Engineer: The target is the type VI secretion system-associated protein TagF from Rhodobacterales.

Target sequence: MFGFYGKIPAHGDFIRFRADVSFVAKWDQFLQEGLGESREALNSKWGAAYQNAPIWRFVLDPDVCGKRAMTGILMPSQDRVGRRFPLTIFHSLPQATSPSLLDDEPLMTELENTALACLDAQIDKDELARRLDAVPFMQAADTGDANGHSYWLSTFYAGTARRDTRRFDGMPKPAQFVELLTPDRGR

Starting minibinder: MMSEKELIEEIFKRLRRILDDDAELSDLFNEFKKYLSKEEAEEITNLLSSIYYSAKRMLHIIARR

Backbone model:
């Protein structure tokens, strides 16, 4: 069943749901360090880059961010007073899973639509939880190899839909996080 | 006459400009908040978030084509 972690406009503080402590602790560290590095790299341009950043789909191997393999999406968001921090929607996987799961358009599109709806301040964490409980998730994706990688996909909004895929050893390093905010071609 | 691809590219370009301006406006209102009540500041924050949502939603709808 899907959980979430991060910020949405309906709340003045962090929200979390069905969040395994080891996953969320490492995920939060990834976001905090990555956001910090990206602010230094982008300086005065950070706000625009953050607002223009795409939603990223992810598939994580086991032991990359906590013990369990994970899939989900990462979306730029903010709280009720405008403090910027992403919303993550996630689901544990029983084993290493092929990154072809990133291309499960019915599933991933539904997650993306659900996350985008939360940018409307009318949608609070209880409504988010209710909508996620209605999302069917059948593990139909092929088994993957447990290589210690993270796999990422976004659709670039530059004319036709363009796929931007990334693979990292483990989680992206803090200095690499800016690549998720500014994924332009060749970037 | 613009092709479908050219129309999509132009629409995305303009939506990205809206998102850039929304971010800049958010930064200005963070400074302007000292002249606002708490309620006024929260309402403007919600309105800026609504602009962000609308632009992102349009990008998402069109990108699925």

All structures and outcomes here are computed, not measured by experiment.

Is this binder improved by Phe12Tyr?

Analyst: It appears not; predicted binding worsens. Phe12, on the binder's first helix, rests against target Tyr157 and Gly159. Tyrosine adds a hydrogen bond to the Tyr157 backbone but loses Gly159, suggesting that a plain hydrophobic ring fits better.

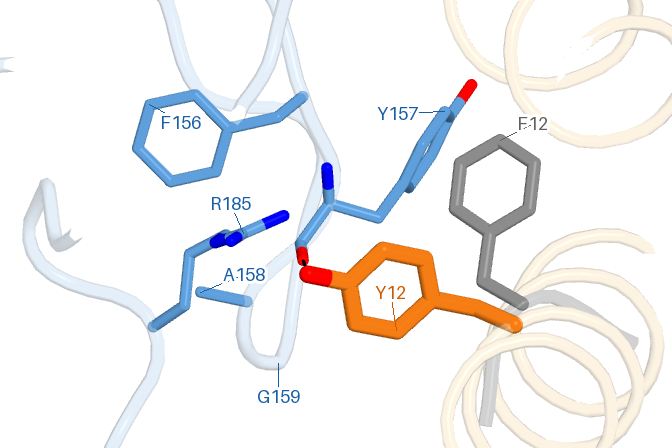
Phe12Tyr near target Tyr157 and Gly159, with the old side chain gray, the new one orange and target residues blue. Only one of the repeated predictions is pictured each time, with dashes for its possible hydrogen bonds; the description keeps to bonds found in a majority of the models.

Engineer: Should Leu19Tyr with Ala63Trp go into the affinity-maturation round?

Analyst: No; the pair seems to undermine predicted binding severely. Binder Leu19 lies against target Asn52, and Ala63, on the second helix, against target Tyr157. The variant has no reliable pose. Either larger ring might crowd the interface.

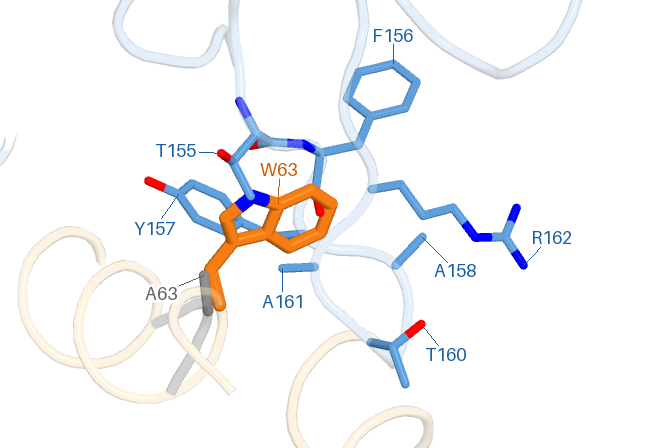
Ala63Trp near target Phe156 and Tyr157, with the variant laid onto the earlier design's pose.

Engineer: How does Ala23Gln compare with the incumbent in affinity?

Analyst: It is predicted to fall far short. Binder Ala23 nestles against target Gly47, Ala48 and Gln51, and with glutamine the complex cannot be placed confidently. That stretch of target helix probably leaves little room beyond a methyl group.

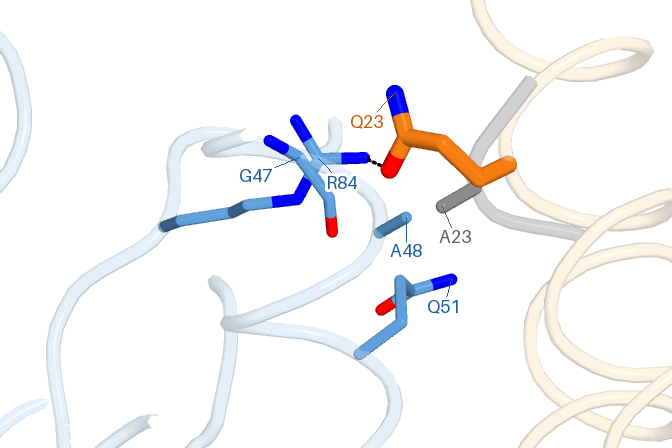
Ala23Gln near target Gly47, Ala48 and Gln51.

Engineer: Help me understand the effect of Arg16Tyr on recognition of the target.

Analyst: Modelled recognition suffers. Binder Arg16 donates a hydrogen bond to the backbone of target Tyr157, whereas tyrosine just leans on target Asn52. Arginine's long reach and polar tip seem to matter.

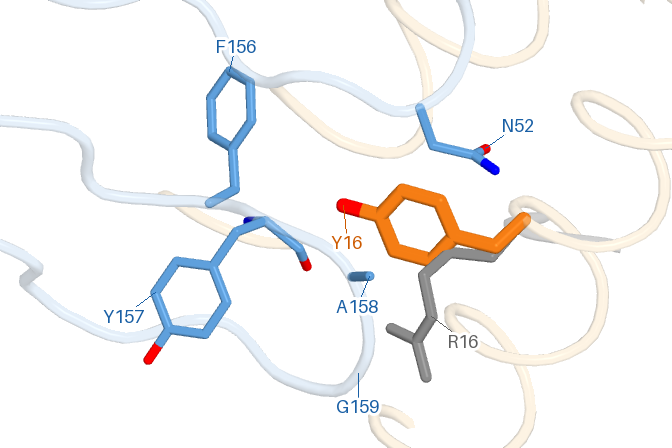
Arg16Tyr near target Asn52 and Tyr157.

Engineer: Does Leu59Val with Arg64Lys compromise recognition?

Analyst: Yes, badly, according to the prediction. On the binder's second helix, Leu59 touches target Tyr157 and Arg64 touches target Thr109. Both replacements are shorter and may lose reach, but no dependable pose emerges to show which is responsible.

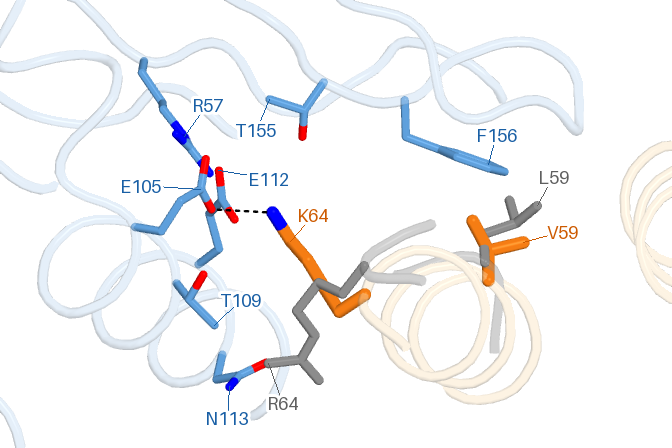
Arg64Lys and Leu59Val near target Thr109 and Phe156.

Engineer: For Thr45Phe, which way does binding move?

Analyst: Upward: predicted binding improves, so this becomes the incumbent. Binder Thr45 touches target Val81, while phenylalanine spreads across the target's loop residues Pro9, Gln78 and Arg80. The broad ring probably buries surface that threonine cannot reach.

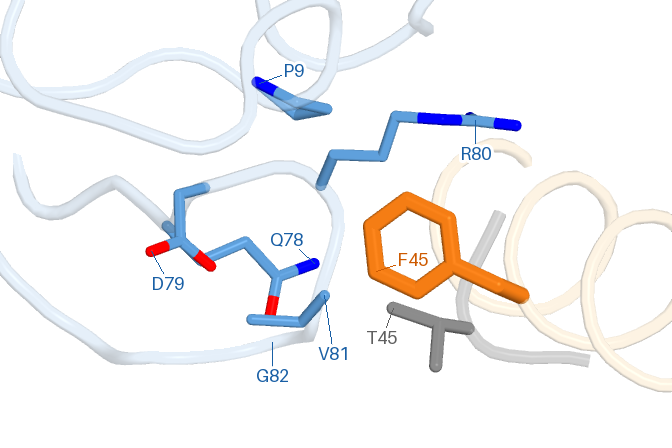
Thr45Phe near target Pro9, Gln78, Arg80 and Val81.

Engineer: Is the binder improved by Asp22Asn with His60Arg?

Analyst: It appears so; computed binding strengthens, and both mutations join the incumbent. Binder Asn22 keeps aspartate's hydrogen bond to target Gln51. Binder His60 rests on target Glu112 and Leu116; arginine gives up Leu116 but forms a salt bridge with Glu112 and a hydrogen bond to target Asn113. Charge pairing is a plausible explanation, though neither mutation is tested alone.

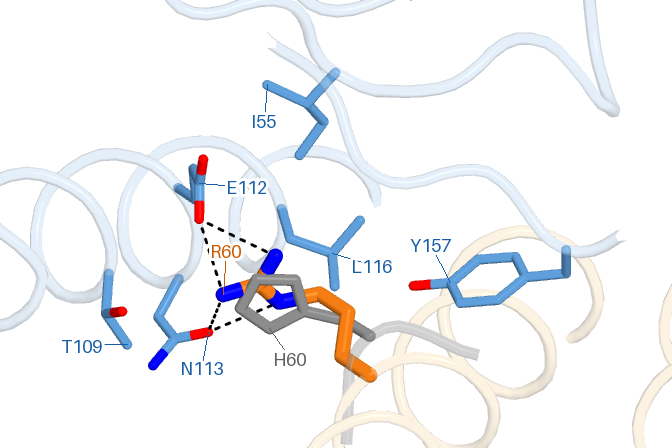
His60Arg near target Glu112, Asn113 and Leu116.

Engineer: Should Leu19Ala go into the maturation round?

Analyst: No; it is expected to weaken binding sharply. Binder Leu19 packs against target Asn52, while alanine only grazes it and Gln51. Binder Arg16 and Lys56 also lose hydrogen bonds to those target residues, so leucine's bulk may help seat both helices.

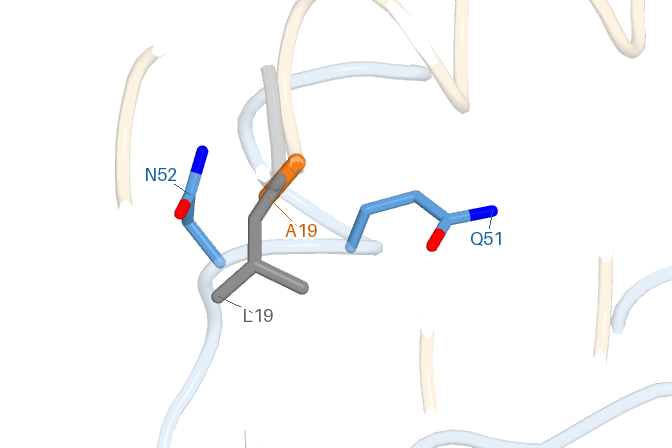
Leu19Ala near target Gln51 and Asn52.

Engineer: How does Phe45Asp with Tyr53Phe compare with the incumbent?

Analyst: Its predicted affinity is far lower. Binder Phe45 covers target Pro9, Gln78, Arg80 and Gly82, and binder Tyr53 covers target Leu116, Ala117 and Leu119. No convincing pose remains. Trading a ring for a small, charged group looks costly, but the lost tyrosine hydroxyl could also contribute.

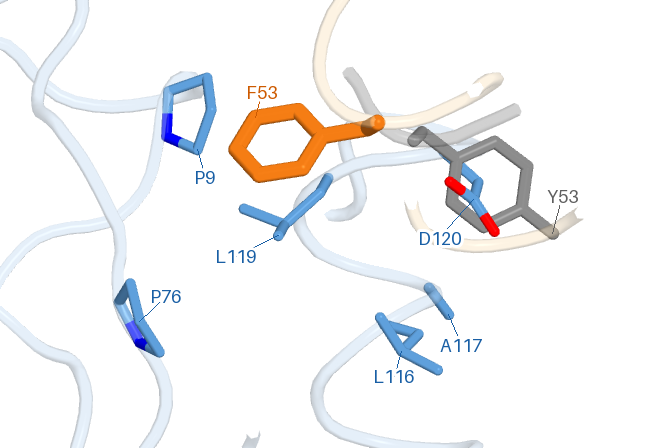
Tyr53Phe near target Leu116, Ala117 and Leu119.

Engineer: What does Arg16Lys do to recognition?

Analyst: Recognition suffers greatly in the model. In the incumbent, binder Arg16 contacts target Asn52, hydrogen-bonds to the Tyr157 backbone and forms a salt bridge with Asp184, despite the like charge of target Arg185 nearby. Lysine merely brushes Asn52. Positive charge alone seems insufficient without arginine's longer, forked side chain.

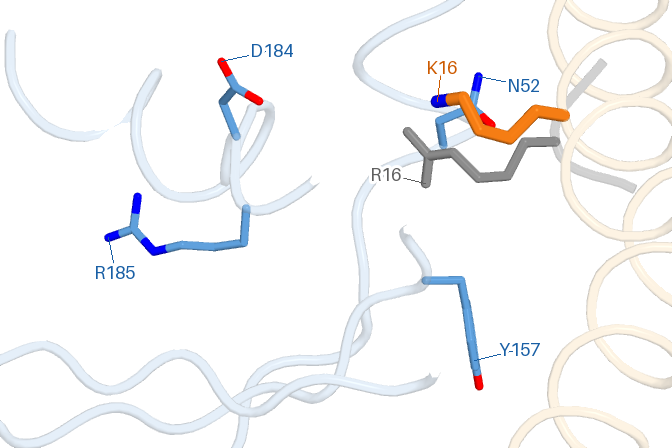
Arg16Lys near target Asn52, Tyr157, Asp184 and Arg185.

Engineer: Does Tyr53Asp with Arg57Val compromise recognition?

Analyst: Yes, the predicted loss is large. Binder Tyr53 covers the hydrophobic patch around target Leu116 and Leu119, while binder Arg57 touches Leu116 and hydrogen-bonds to target Asn113. The variant's pose is uncertain. Aspartate is a poor match for leucines and valine's side chain cannot hydrogen-bond, so either could be at fault.

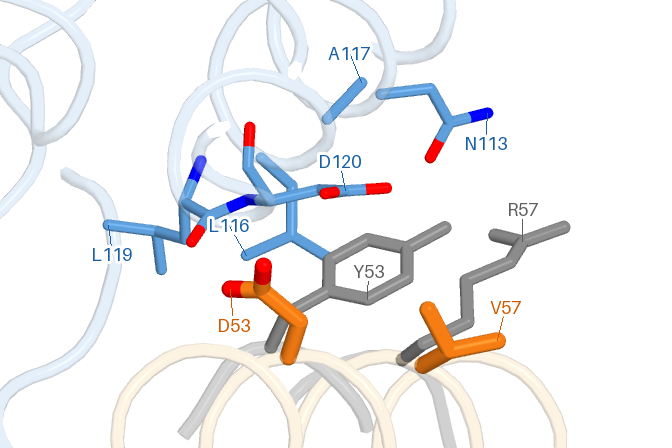
Tyr53Asp and Arg57Val near target Asn113, Leu116 and Leu119, with the variant laid onto the earlier design's pose.

Engineer: In which direction does Glu9Asp shift binding?

Analyst: Downward: computed binding deteriorates. Binder Glu9 lies against target Gly159, whereas the shorter aspartate hydrogen-bonds to target Tyr157. Meanwhile binder Phe12 loses target Thr160 and Ala161, and Arg16 loses its bond to the Tyr157 backbone. The new contact apparently comes at its neighbours' expense.

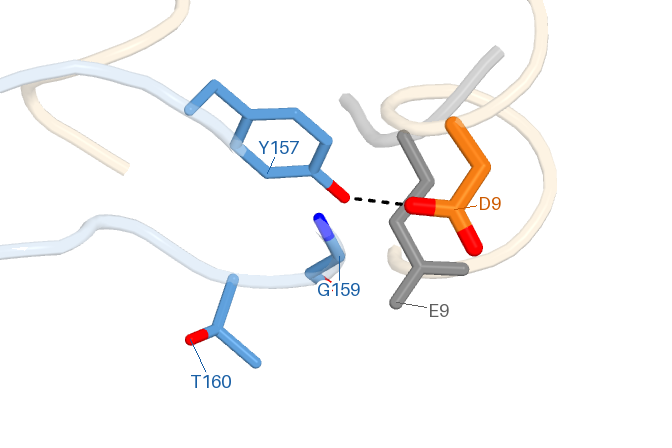
Glu9Asp near target Tyr157, Gly159 and Thr160.

Engineer: Is the binder improved by Asp27Glu?

Analyst: It appears not; modelled binding weakens. Either acid on the binder forms a salt bridge with target Arg84, but with glutamate, binder Phe12 and Arg16 lose some contacts. The extra methylene may nudge the first helix out of position.

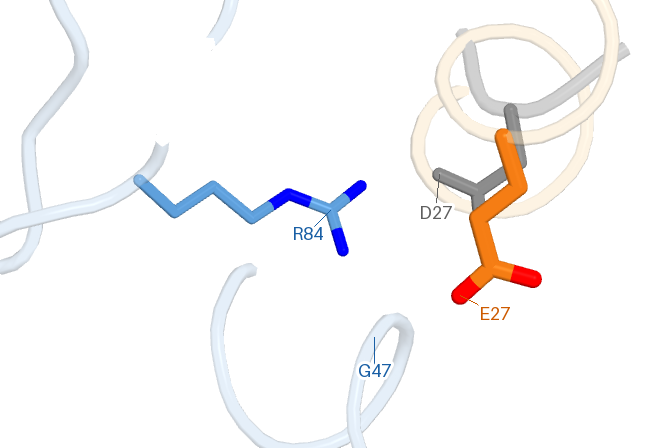
Asp27Glu near target Gly47 and Arg84.

Engineer: Should Asp27Tyr go into the maturation round?

Analyst: No; it seems to undermine predicted binding heavily. Tyrosine cannot replace binder Asp27's salt bridge to target Arg84, and no trustworthy pose results. Taken with the glutamate trial, this suggests that both charge and short length count.

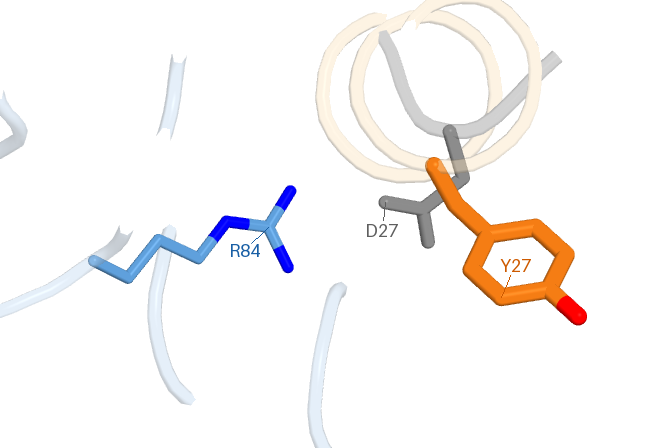
Asp27Tyr near target Arg84.

Engineer: How does Leu59Val alone compare with the incumbent?

Analyst: It falls short in predicted affinity. Binder Leu59 rests on target Tyr157; valine touches Phe156 instead, and binder Arg16 loses hydrogen bonds to target Asn52 and Tyr157. Leucine's reach probably steadies this region. The earlier pairing with Arg64Lys fares worse, though against a different incumbent.

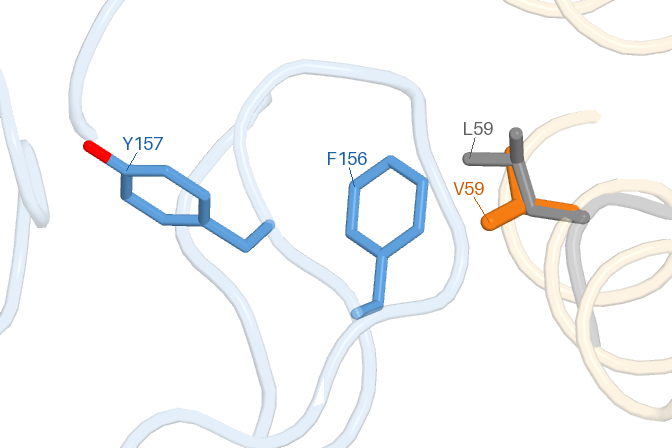
Leu59Val near target Phe156 and Tyr157.

Engineer: What effect does Tyr52Met have on recognition?

Analyst: Predicted recognition improves, and the mutation is kept. Binder Tyr52 lies against target Gln51 and Leu119 and hydrogen-bonds to the Pro76 backbone. Methionine gives up that bond but packs against all three, while binder Phe45 gains a backbone hydrogen bond to target Gln78. A flexible hydrophobic chain may settle here more easily than a rigid ring.

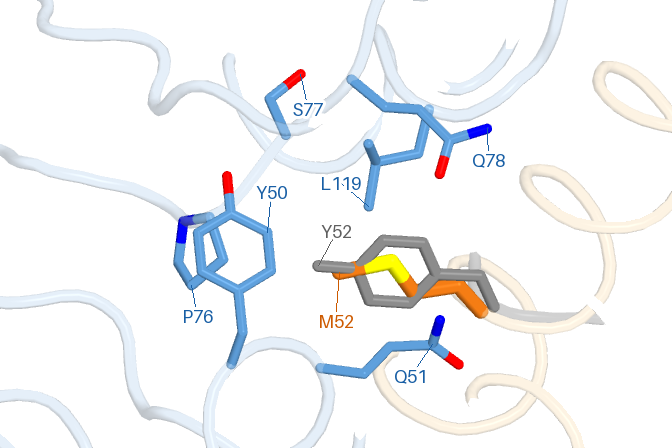
Tyr52Met near target Gln51, Pro76 and Leu119.

Engineer: Which design is best overall?

Analyst: The one carrying Asp22Asn, Thr45Phe, Tyr52Met and His60Arg. It is predicted to bind far better than the starting design, with a confidently modelled interface.

Final sequence: MMSEKELIEEIFKRLRRILDDNAELSDLFNEFKKYLSKEEAEEIFNLLSSIMYSAKRMLRIIARR

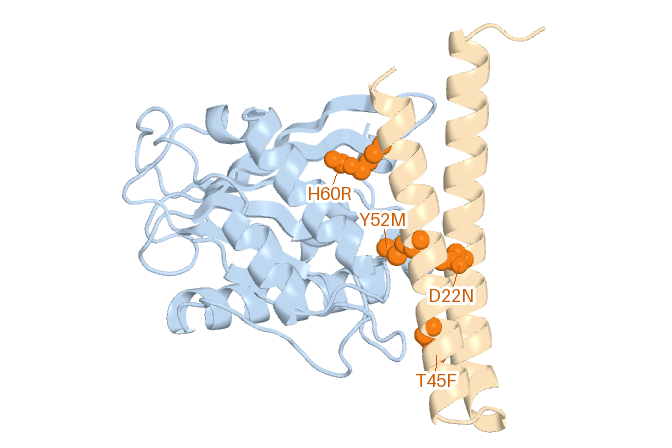
The whole final complex, with the target pale blue, the binder pale orange and side chains that differ from the start as orange spheres.

Engineer: What does this target want from a binder?

Analyst: On the binder's first helix, the predictions favor Glu9 and Phe12 against the target loop around Gly159, and Arg16 reaching target Tyr157 and Asp184. They also favor leucine's bulk at 19 against target Asn52, a tiny side chain at 23 beside target Gly47, and a short acid at 27 for target Arg84.

On the second helix, they favor an aromatic ring at 45 over the target's Gln78 to Gly82 loop, flexible methionine at 52 by target Pro76, and leucine at 59 on target Tyr157. Asn22 facing target Gln51 and Arg60 facing target Glu112 are supported only as a pair. Binder Tyr53, on the target's leucine patch, and Lys56, bonded to the backbone of target Gln51 and Ala53, look worth keeping, though neither is tested alone.

The predictions argue against enlarging binder positions 23 or 27, shrinking 19 or 59, and assuming that similar residues are interchangeable: Glu9Asp, Phe12Tyr and Arg16Lys all weaken modelled binding. An added hydrogen bond is not favored when it costs the packing around it.